# Editing a nanobody against ATP synthase subunit epsilon

The target is bacterial F0F1 ATP synthase subunit epsilon: MSHAKAANLHLTFSTPAGSVFDDRVEAVFCKALDGHMALYKGHAPLLSVLSKGLLRLMLPGKDEPVIYETHEGILSVRPHKVKIFSTHAVLFDEDTVTDPHPSTYVW

The starting nanobody, numbered sequentially along its chain: QVQLVESGGGLVQPGGSLRLSCVDSRSDLDFNYNNWYRQAPGKERELVAALRISGRTKYADSVKGRFTISRDNAKNTVYLQMRDLKPEDTAVYYCNLLDPILGKPSPWGQGTQVTVSS

Here is the predicted structure of the unmutated complex.
């Protein structure tokens, strides 16, 4: 019973190549033109420019987010629906970014 | 411009505990990898703990099970909880952010000294 309630926020996320994600989410974290945003159900209506960056999706019943690297796009938010269109998107693999050795920080 | 400020260090006996804090004035913690490093006298600076965007953590073998990295986004703060401290943990501790898209780390702060001695 403690985990019986499903997320009431739906995300549709697409590119010119087609649908990337179309399902329920608990939250969407993204970079918009004016800064970083956290989107939960009940967020006031919003239309904004999606900036190039990481799109982080918190899925119902999952401990780890799904993360995409996106290009610029359009972000449309309503209380129970988020729509995102980006010109390009790929799954982000945290293993491709290594922590740099401290000696390389002299830059 | 200083963007990260470390604090919480001090002198402690072996077996003691300390919690280090790293405050980010820019509020970008959950969009970057958050790292703690340390540097003992005469040694290279080494990675101690890392917190990924996903929430996954990594620790140096020498501190695994004793140190815990965490983040409080409301306070723009990354913590390093250190328990069961040993003399070999004596070092200046630094926090750092890594931009996972650019692969570019933040500038080093001044750090905070941890000294473990009997």
């Amino acid at each position: 019973m403690s985990h019986a309630k499903a997320a009431n926020l739906h995300l549709t996320f697409s590119t010119p190549a087609g649908s990337v994600f179309d399902d329920r989410v608990e939250a969407v974290f993204c970079k918009a033109l004016d800064g970083h945003m956290a989107l939960y159900k009940g967020h006031a209506p919003l239309l904004s420019v999606l900036s190039k960056g990481l799109l982080r999706l918190m899925l119902p019943g999952k401990d780890e987010p799904v993360i995409y690297e996106t290009h610029e796009g359009i972000l449309s938010v309503r209380p129970h629906k988020v729509k995102i269109f980006s010109t390009h998107a790929v799954l982000f693999d945290e293993d491709t970014v290594t922590d740099p050795h401290p000696s390389t920080y002299v830059w | 411009q200083v963007q990260l400020v470390e604090s919480g260090g001090g002198l402690v006996q072996p077996g003691g505990s300390l919690r280090l804090s790293c405050v980010d004035s820019r509020s970008d913690l959950d969009f970057n990898y958050n790292n703690w490093y340390r540097q003992a006298p005469g040694k290279e600076r080494e990675l101690v703990a890392a917190l990924r965007i996903s929430g996954r953590t990594k620790y140096a073998d020498s501190v695994k099970g004793r140190f815990t990295i965490s983040r409080d986004n409301a306070k723009n703060t990354v913590y390093l909880q250190m328990r069961d401290l040993k003399p070999e943990d004596t070092a200046v501790y630094y926090c750092n952010l890594l931009d996972p898209i650019l692969g570019k780390p933040s500038p080093w702060g001044q750090g905070t000294q941890v000294t473990v001695s009997s």

Nothing here has been tested at the bench, and all structures and effects on binding are computed predictions.

1. F31Y+K58I+P105I leaves predicted affinity about level, so the starting sequence remains the working design. In CDR1, F31 lies against target F29, C30 and H36, whereas the more polar tyrosine keeps only H36. In CDR2, isoleucine cannot sustain the salt bridge from K58 to target D99. I105 in CDR3 adds target P100 to its contact with target Y105, so gains and losses may cancel.

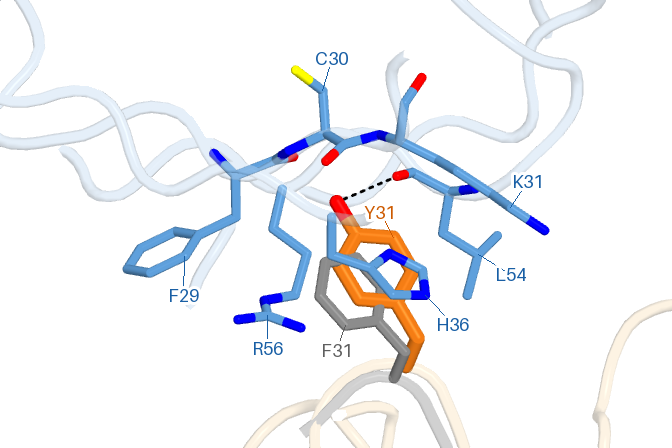
F31Y beside target F29, C30 and H36, with the old side chain gray, the new one orange and target residues blue. Only one of the repeated predictions is pictured each time, with dashes for its possible hydrogen bonds; the text follows the consensus of the predictions, so the two can differ.

2. With Y33W+I53P+R56K, predicted affinity decreases sharply, and no reliable pose emerges. Y33 in CDR1 had rested on target E94 and V97. In CDR2, I53 had touched target I67 and hydrogen-bonded through its backbone to target E94, while binder R56 paired with target E64. Proline restricts the backbone and lacks an amide hydrogen, which makes it a suspect, but the bulkier tryptophan or shorter lysine could also be responsible.

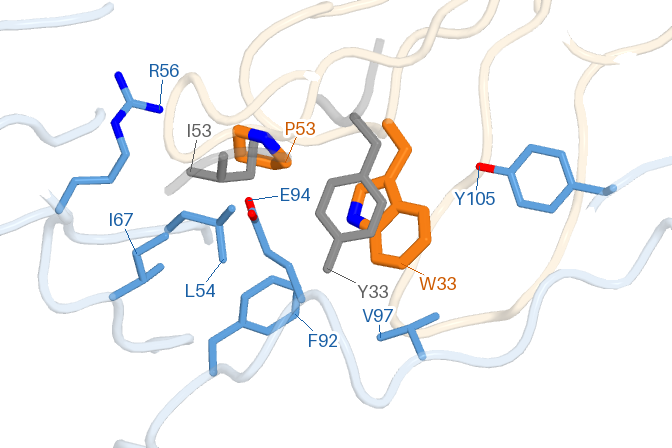
Y33W and I53P near target I67, E94 and V97.

3. F31L+I53L+I101L makes no appreciable difference by the score and is not kept. L31 holds only target H36, while L53 reproduces the contacts of isoleucine. In CDR3, L101 extends from target G53 and L54 to E69 and F92, which may offset the loss of the ring in CDR1.

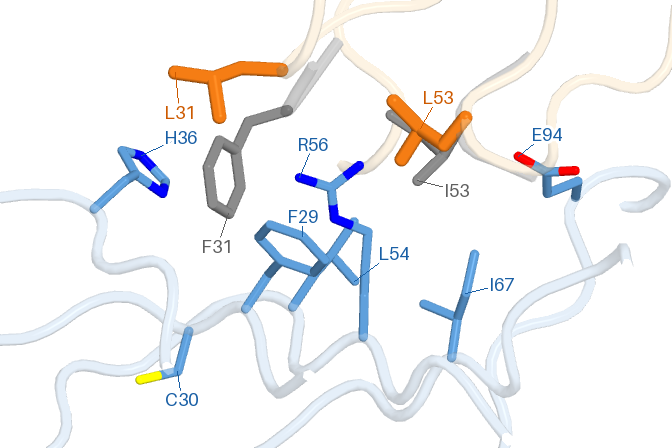
I53L and F31L with target F29, C30, H36, I67 and E94.

4. L98F brings a large increase in predicted affinity and enters the working design. Leucine at this CDR3 position touched only target P100, but phenylalanine spreads along the target loop at T98, D99 and P100. The broader face probably covers that loop better. CDR1 also adjusts, with binder F31 reaching target K31 and L54 and the backbone of binder S27 bonding to target H36.

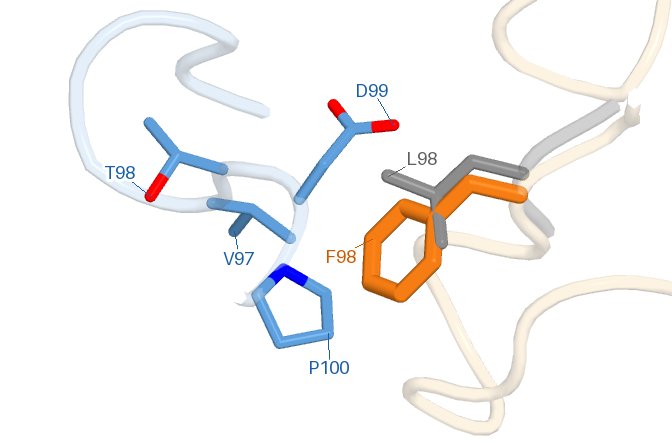
L98F against target T98, D99 and P100.

5. Y33F+I53L+R56K is inferior by the score and is dropped. F33 and L53 both pick up target F92, although F33 has no hydroxyl to keep the hydrogen bond to the backbone of target V97. Binder R56 had bridged target E64 and D95, and lysine retains only D95. Arginine's longer reach and broad charged end may be what lets it serve both acids.

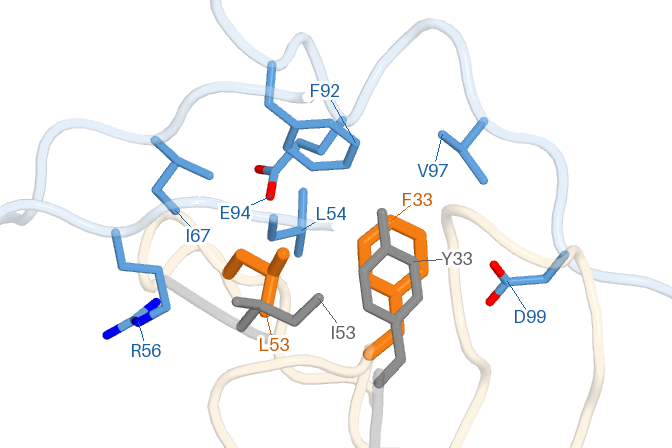
I53L and Y33F among target I67, F92, E94 and V97.

6. R56E alone causes a steep decrease in predicted affinity, and the complex can no longer be modelled with confidence. The edit removes the positive partner of target E64 and D95 and puts a third carboxylate in its place. Lost salt bridges and added repulsion are the likely explanation.

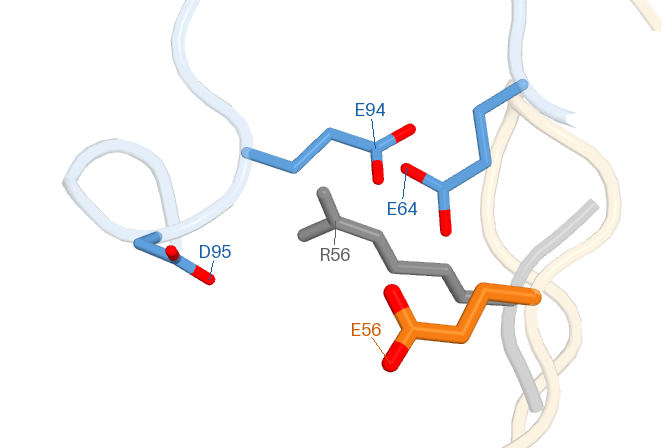
R56E laid onto the working design's pose, beside target E64, E94 and D95.

7. For Y33F on its own, predicted affinity is essentially unchanged, and the working design keeps its tyrosine. The ring still sits on target E94 and V97 without the hydrogen bond to the V97 backbone. The hydroxyl therefore seems dispensable, which points to the other edits, or their combination, in step 5.

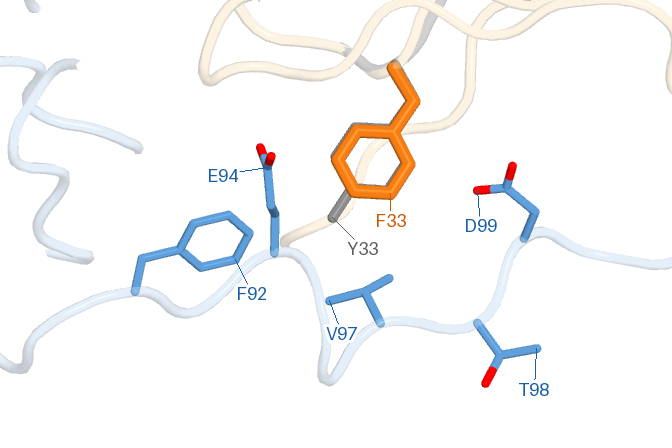
Y33F next to target E94 and V97.

8. Predicted affinity decreases with D28I+Y33F+N34L, all in CDR1, and the edits are discarded. I28 touches target H36 as the aspartate did, F33 adds target F92, and position 34 has no stable contact before or after. Nearby, binder S27 and D30 lose their backbone hydrogen bonds to target H36 and R56. Since Y33F was neutral alone, the two new aliphatic residues may be unsettling the loop.

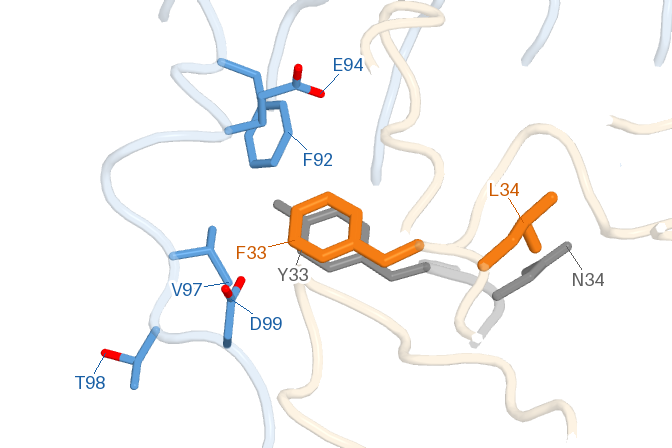
Y33F and N34L near target F92, E94 and V97.

9. F31L by itself is far inferior by the score and yields no trustworthy pose. The phenylalanine had been lodged among target C30, K31, H36 and L54, a patch that leucine presumably covers poorly. The same edit passed without a net penalty in step 3, but with two companions and before L98F, so its cost appears to depend on context.

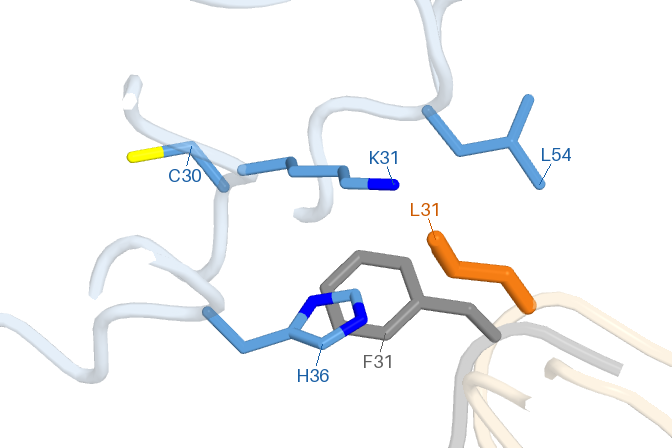
F31L among target C30, K31, H36 and L54.

10. Y33F+I53L+I101F increases predicted affinity, and all three edits go forward. F33 stays on target E94 and V97, and L53 keeps target I67 and the backbone bond to E94. I101 had touched target L54 and E69, and the larger F101 also covers target K52 and G53. This step shares two edits with step 5, so the better result probably comes from adding F101, keeping binder R56, or both.

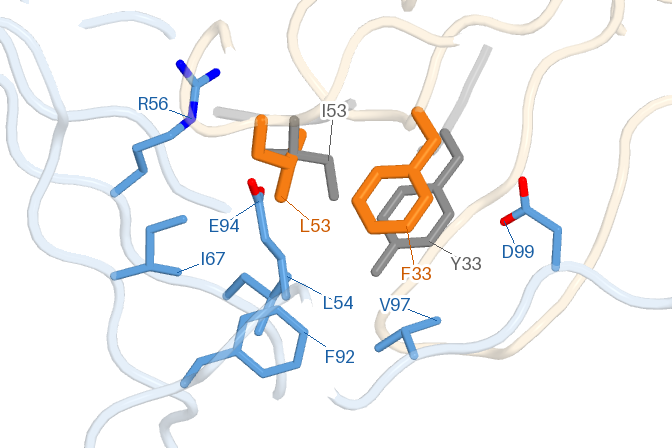
I53L and Y33F alongside target I67, E94 and V97.

11. D28I+F31L+N32R decreases predicted affinity heavily. I28 can only lean on target H36, where aspartate had been making a hydrogen bond. L31 gives up target F29 and M37, keeping H36 and gaining target R56, and R32 finds no lasting partner. Binder D30 also loses its backbone bond to target R56. The result fits step 9, though the damage may be shared among these CDR1 edits.

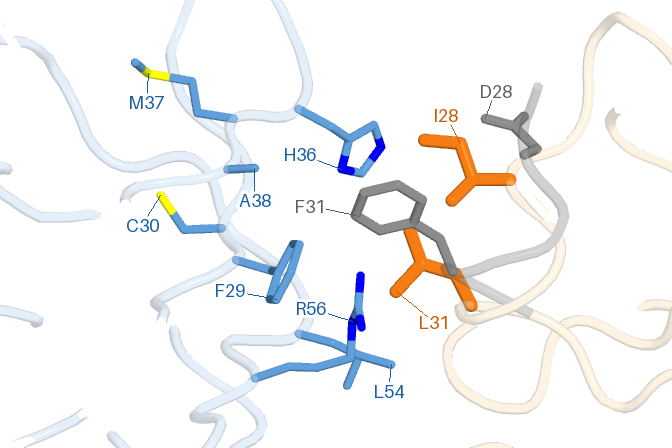
F31L and D28I with target F29, H36, M37 and R56.

12. K58Y+F98I+G103K is superior by the score and becomes the working design. K58 had no steady partner by this point, whereas Y58 hydrogen-bonds to target D95 and lies against target W107. I98 keeps target D99 and P100 and trades V97 for H101, while K103 in CDR3 takes up target V97. The pose shifts, and framework Y37 now hydrogen-bonds to target D99 and H101. The gain may come from this better fit to the target's C-terminal tail, but no single edit can be credited.

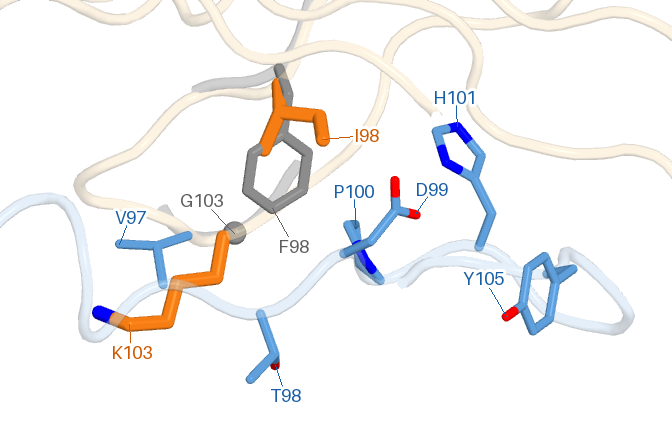
F98I and G103K along target V97, D99, P100 and H101.

13. F31L+N96H+K103R produces a large decrease in predicted affinity. L31 again loses target F29 and M37. In CDR3, N96 had hydrogen-bonded to target H101, but histidine only touches target P100. R103 gains a salt bridge to target E69 and a hydrogen bond to target T96. These apparently fail to compensate, as the pose moves and binder Y37 loses its bonds to target D99 and H101.

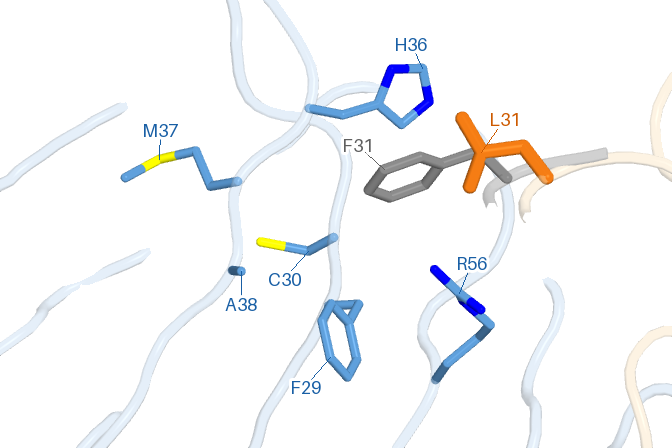
F31L near target F29, H36 and M37.

14. L53V+I98L+P105E is also much inferior by the score. Valine barely reaches target I67 and no longer holds the backbone bond to target E94, suggesting that it is too short where isoleucine and leucine both fit. L98 retains only target P100 from the stretch that I98 covered. E105 adds a hydrogen bond to target H101, but binder Y37 loses its own.

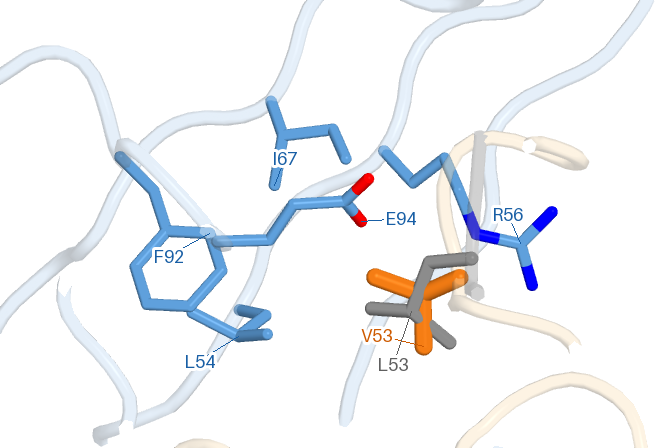
L53V facing target I67, F92 and E94.

15. Predicted affinity decreases markedly with D30G+R56K+F101L. In CDR1, glycine keeps the backbone bond to target R56 but forfeits the salt bridge that D30 made to it. Binder K56 again holds target D95 without E64, and L101 falls short of target K52. The pose shifts too. Two ion pairs and an aromatic ring go at once, so their separate costs are unknown.

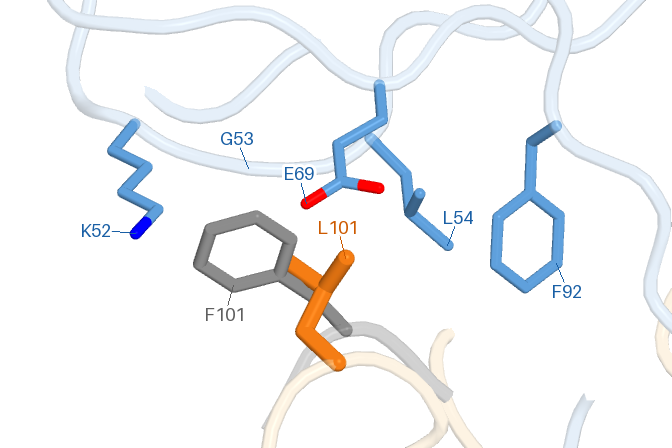
F101L over target K52, G53, L54 and E69.

16. F33Y+F101P+K103G is far inferior by the score. P101 keeps only target L54 from the patch that phenylalanine covered, and G103 leaves target V97. In the altered pose, Y33 merely grazes its former partners and binder Y37 lets go of target D99 and H101. Tyrosine and phenylalanine were interchangeable at position 33 in step 7, so the CDR3 edits are the likelier cause.

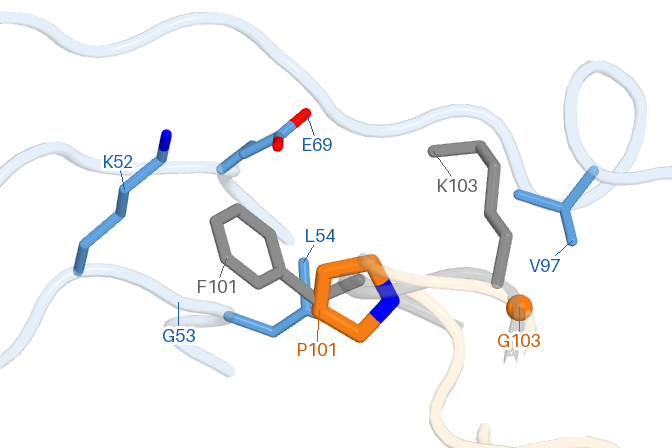
F101P and K103G with target K52, G53, L54, E69 and V97.

17. D30Y+Y59N+P100T leads to a strong decrease in predicted affinity. Y30 rests on target F29 but cannot form the salt bridge to target R56. Binder P100 in CDR3 had sat on target L54 and F92, which the polar threonine hardly touches, and proline's rigidity may also have shaped the loop. Y59 in CDR2 only brushed target W107, so contacts say little about its replacement. The pose is again displaced.

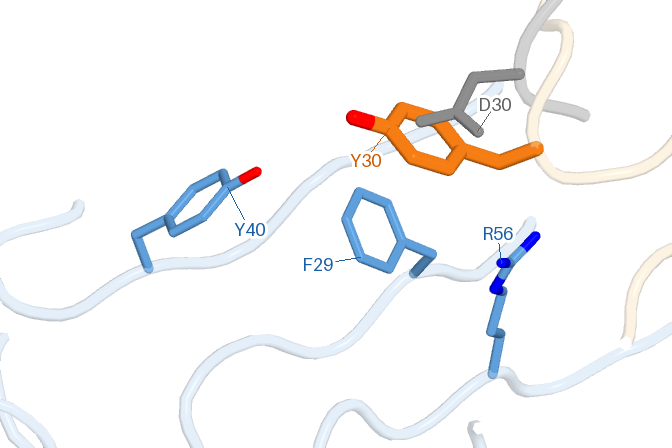
D30Y beside target F29 and R56.

18. With F33N+R56Y+P100F, predicted affinity decreases greatly and the binder's placement becomes uncertain. Asparagine removes the ring from target E94 and V97, tyrosine removes the charge that paired with target E64 and D95, and phenylalanine may crowd target L54 and F92. Without a dependable structure, these remain possibilities.

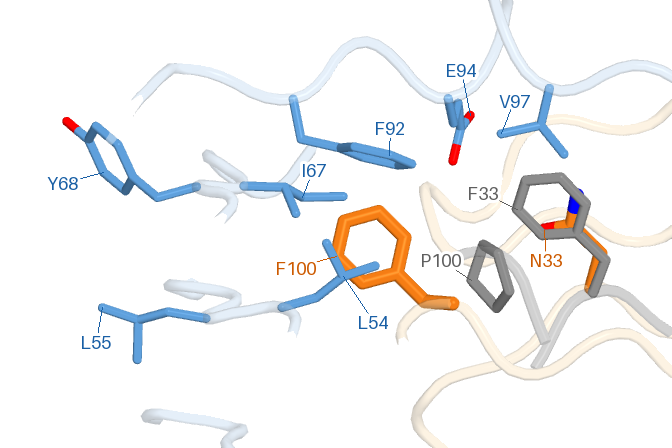
F33N and P100F laid onto the working design's pose, near target L54, F92, E94 and V97.

19. D30W+N96Q+F101S is inferior by the score, and by a wide margin. Like tyrosine, W30 gains target F29 at the expense of the salt bridge to target R56. The longer Q96 loses the hydrogen bond to target H101, and the small, polar S101 scarcely touches the surface that phenylalanine covered. As the pose shifts, binder Y37 releases target D99.

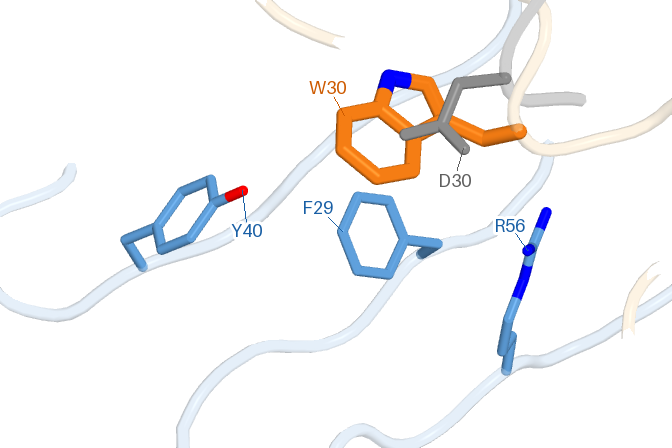
D30W next to target F29 and R56.

The best design overall is the one from step 12, which is far superior to the start by the score and has a confidently predicted interface. It differs from the start by Y33F+I53L+K58Y+L98I+I101F+G103K.

Its sequence is: QVQLVESGGGLVQPGGSLRLSCVDSRSDLDFNFNNWYRQAPGKERELVAALRLSGRTYYADSVKGRFTISRDNAKNTVYLQMRDLKPEDTAVYYCNLIDPFLKKPSPWGQGTQVTVSS

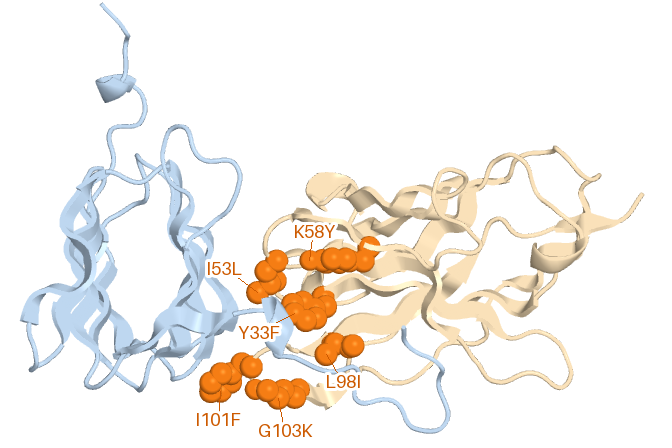
The final complex, with the target pale blue, the binder pale orange and side chains that differ from the start as orange spheres.

The predictions favor a binder with rings on the target's exposed patches and complementary charges beside them. The clearest evidence, from single edits, supports phenylalanine at binder position 31, against target F29, H36 and M37, and a positive charge at position 56, preferably arginine, between target E64 and D95. Position 33 takes phenylalanine or tyrosine over target E94 and V97. Combined edits suggest aspartate at 30 for target R56, leucine or isoleucine at 53 for target I67, proline at 100 for target L54 and F92, and phenylalanine at 101 across target K52, G53, L54 and E69.

Along the target's tail, the predictions favor a sizeable hydrophobic residue at binder position 98: phenylalanine in the earlier pose, or isoleucine together with Y58 and K103 in the later one. In that later pose, binder Y37 and N96 hydrogen-bond to target H101, and the framework backbone at R45 and L47 pairs with target Y105. The changes to avoid are an acid at 56, leucine at 31 and, less certainly, removing the charge at 30, replacing N96 or shrinking the side chains at 53 and 101. New contacts elsewhere did not make up for such losses in the predictions.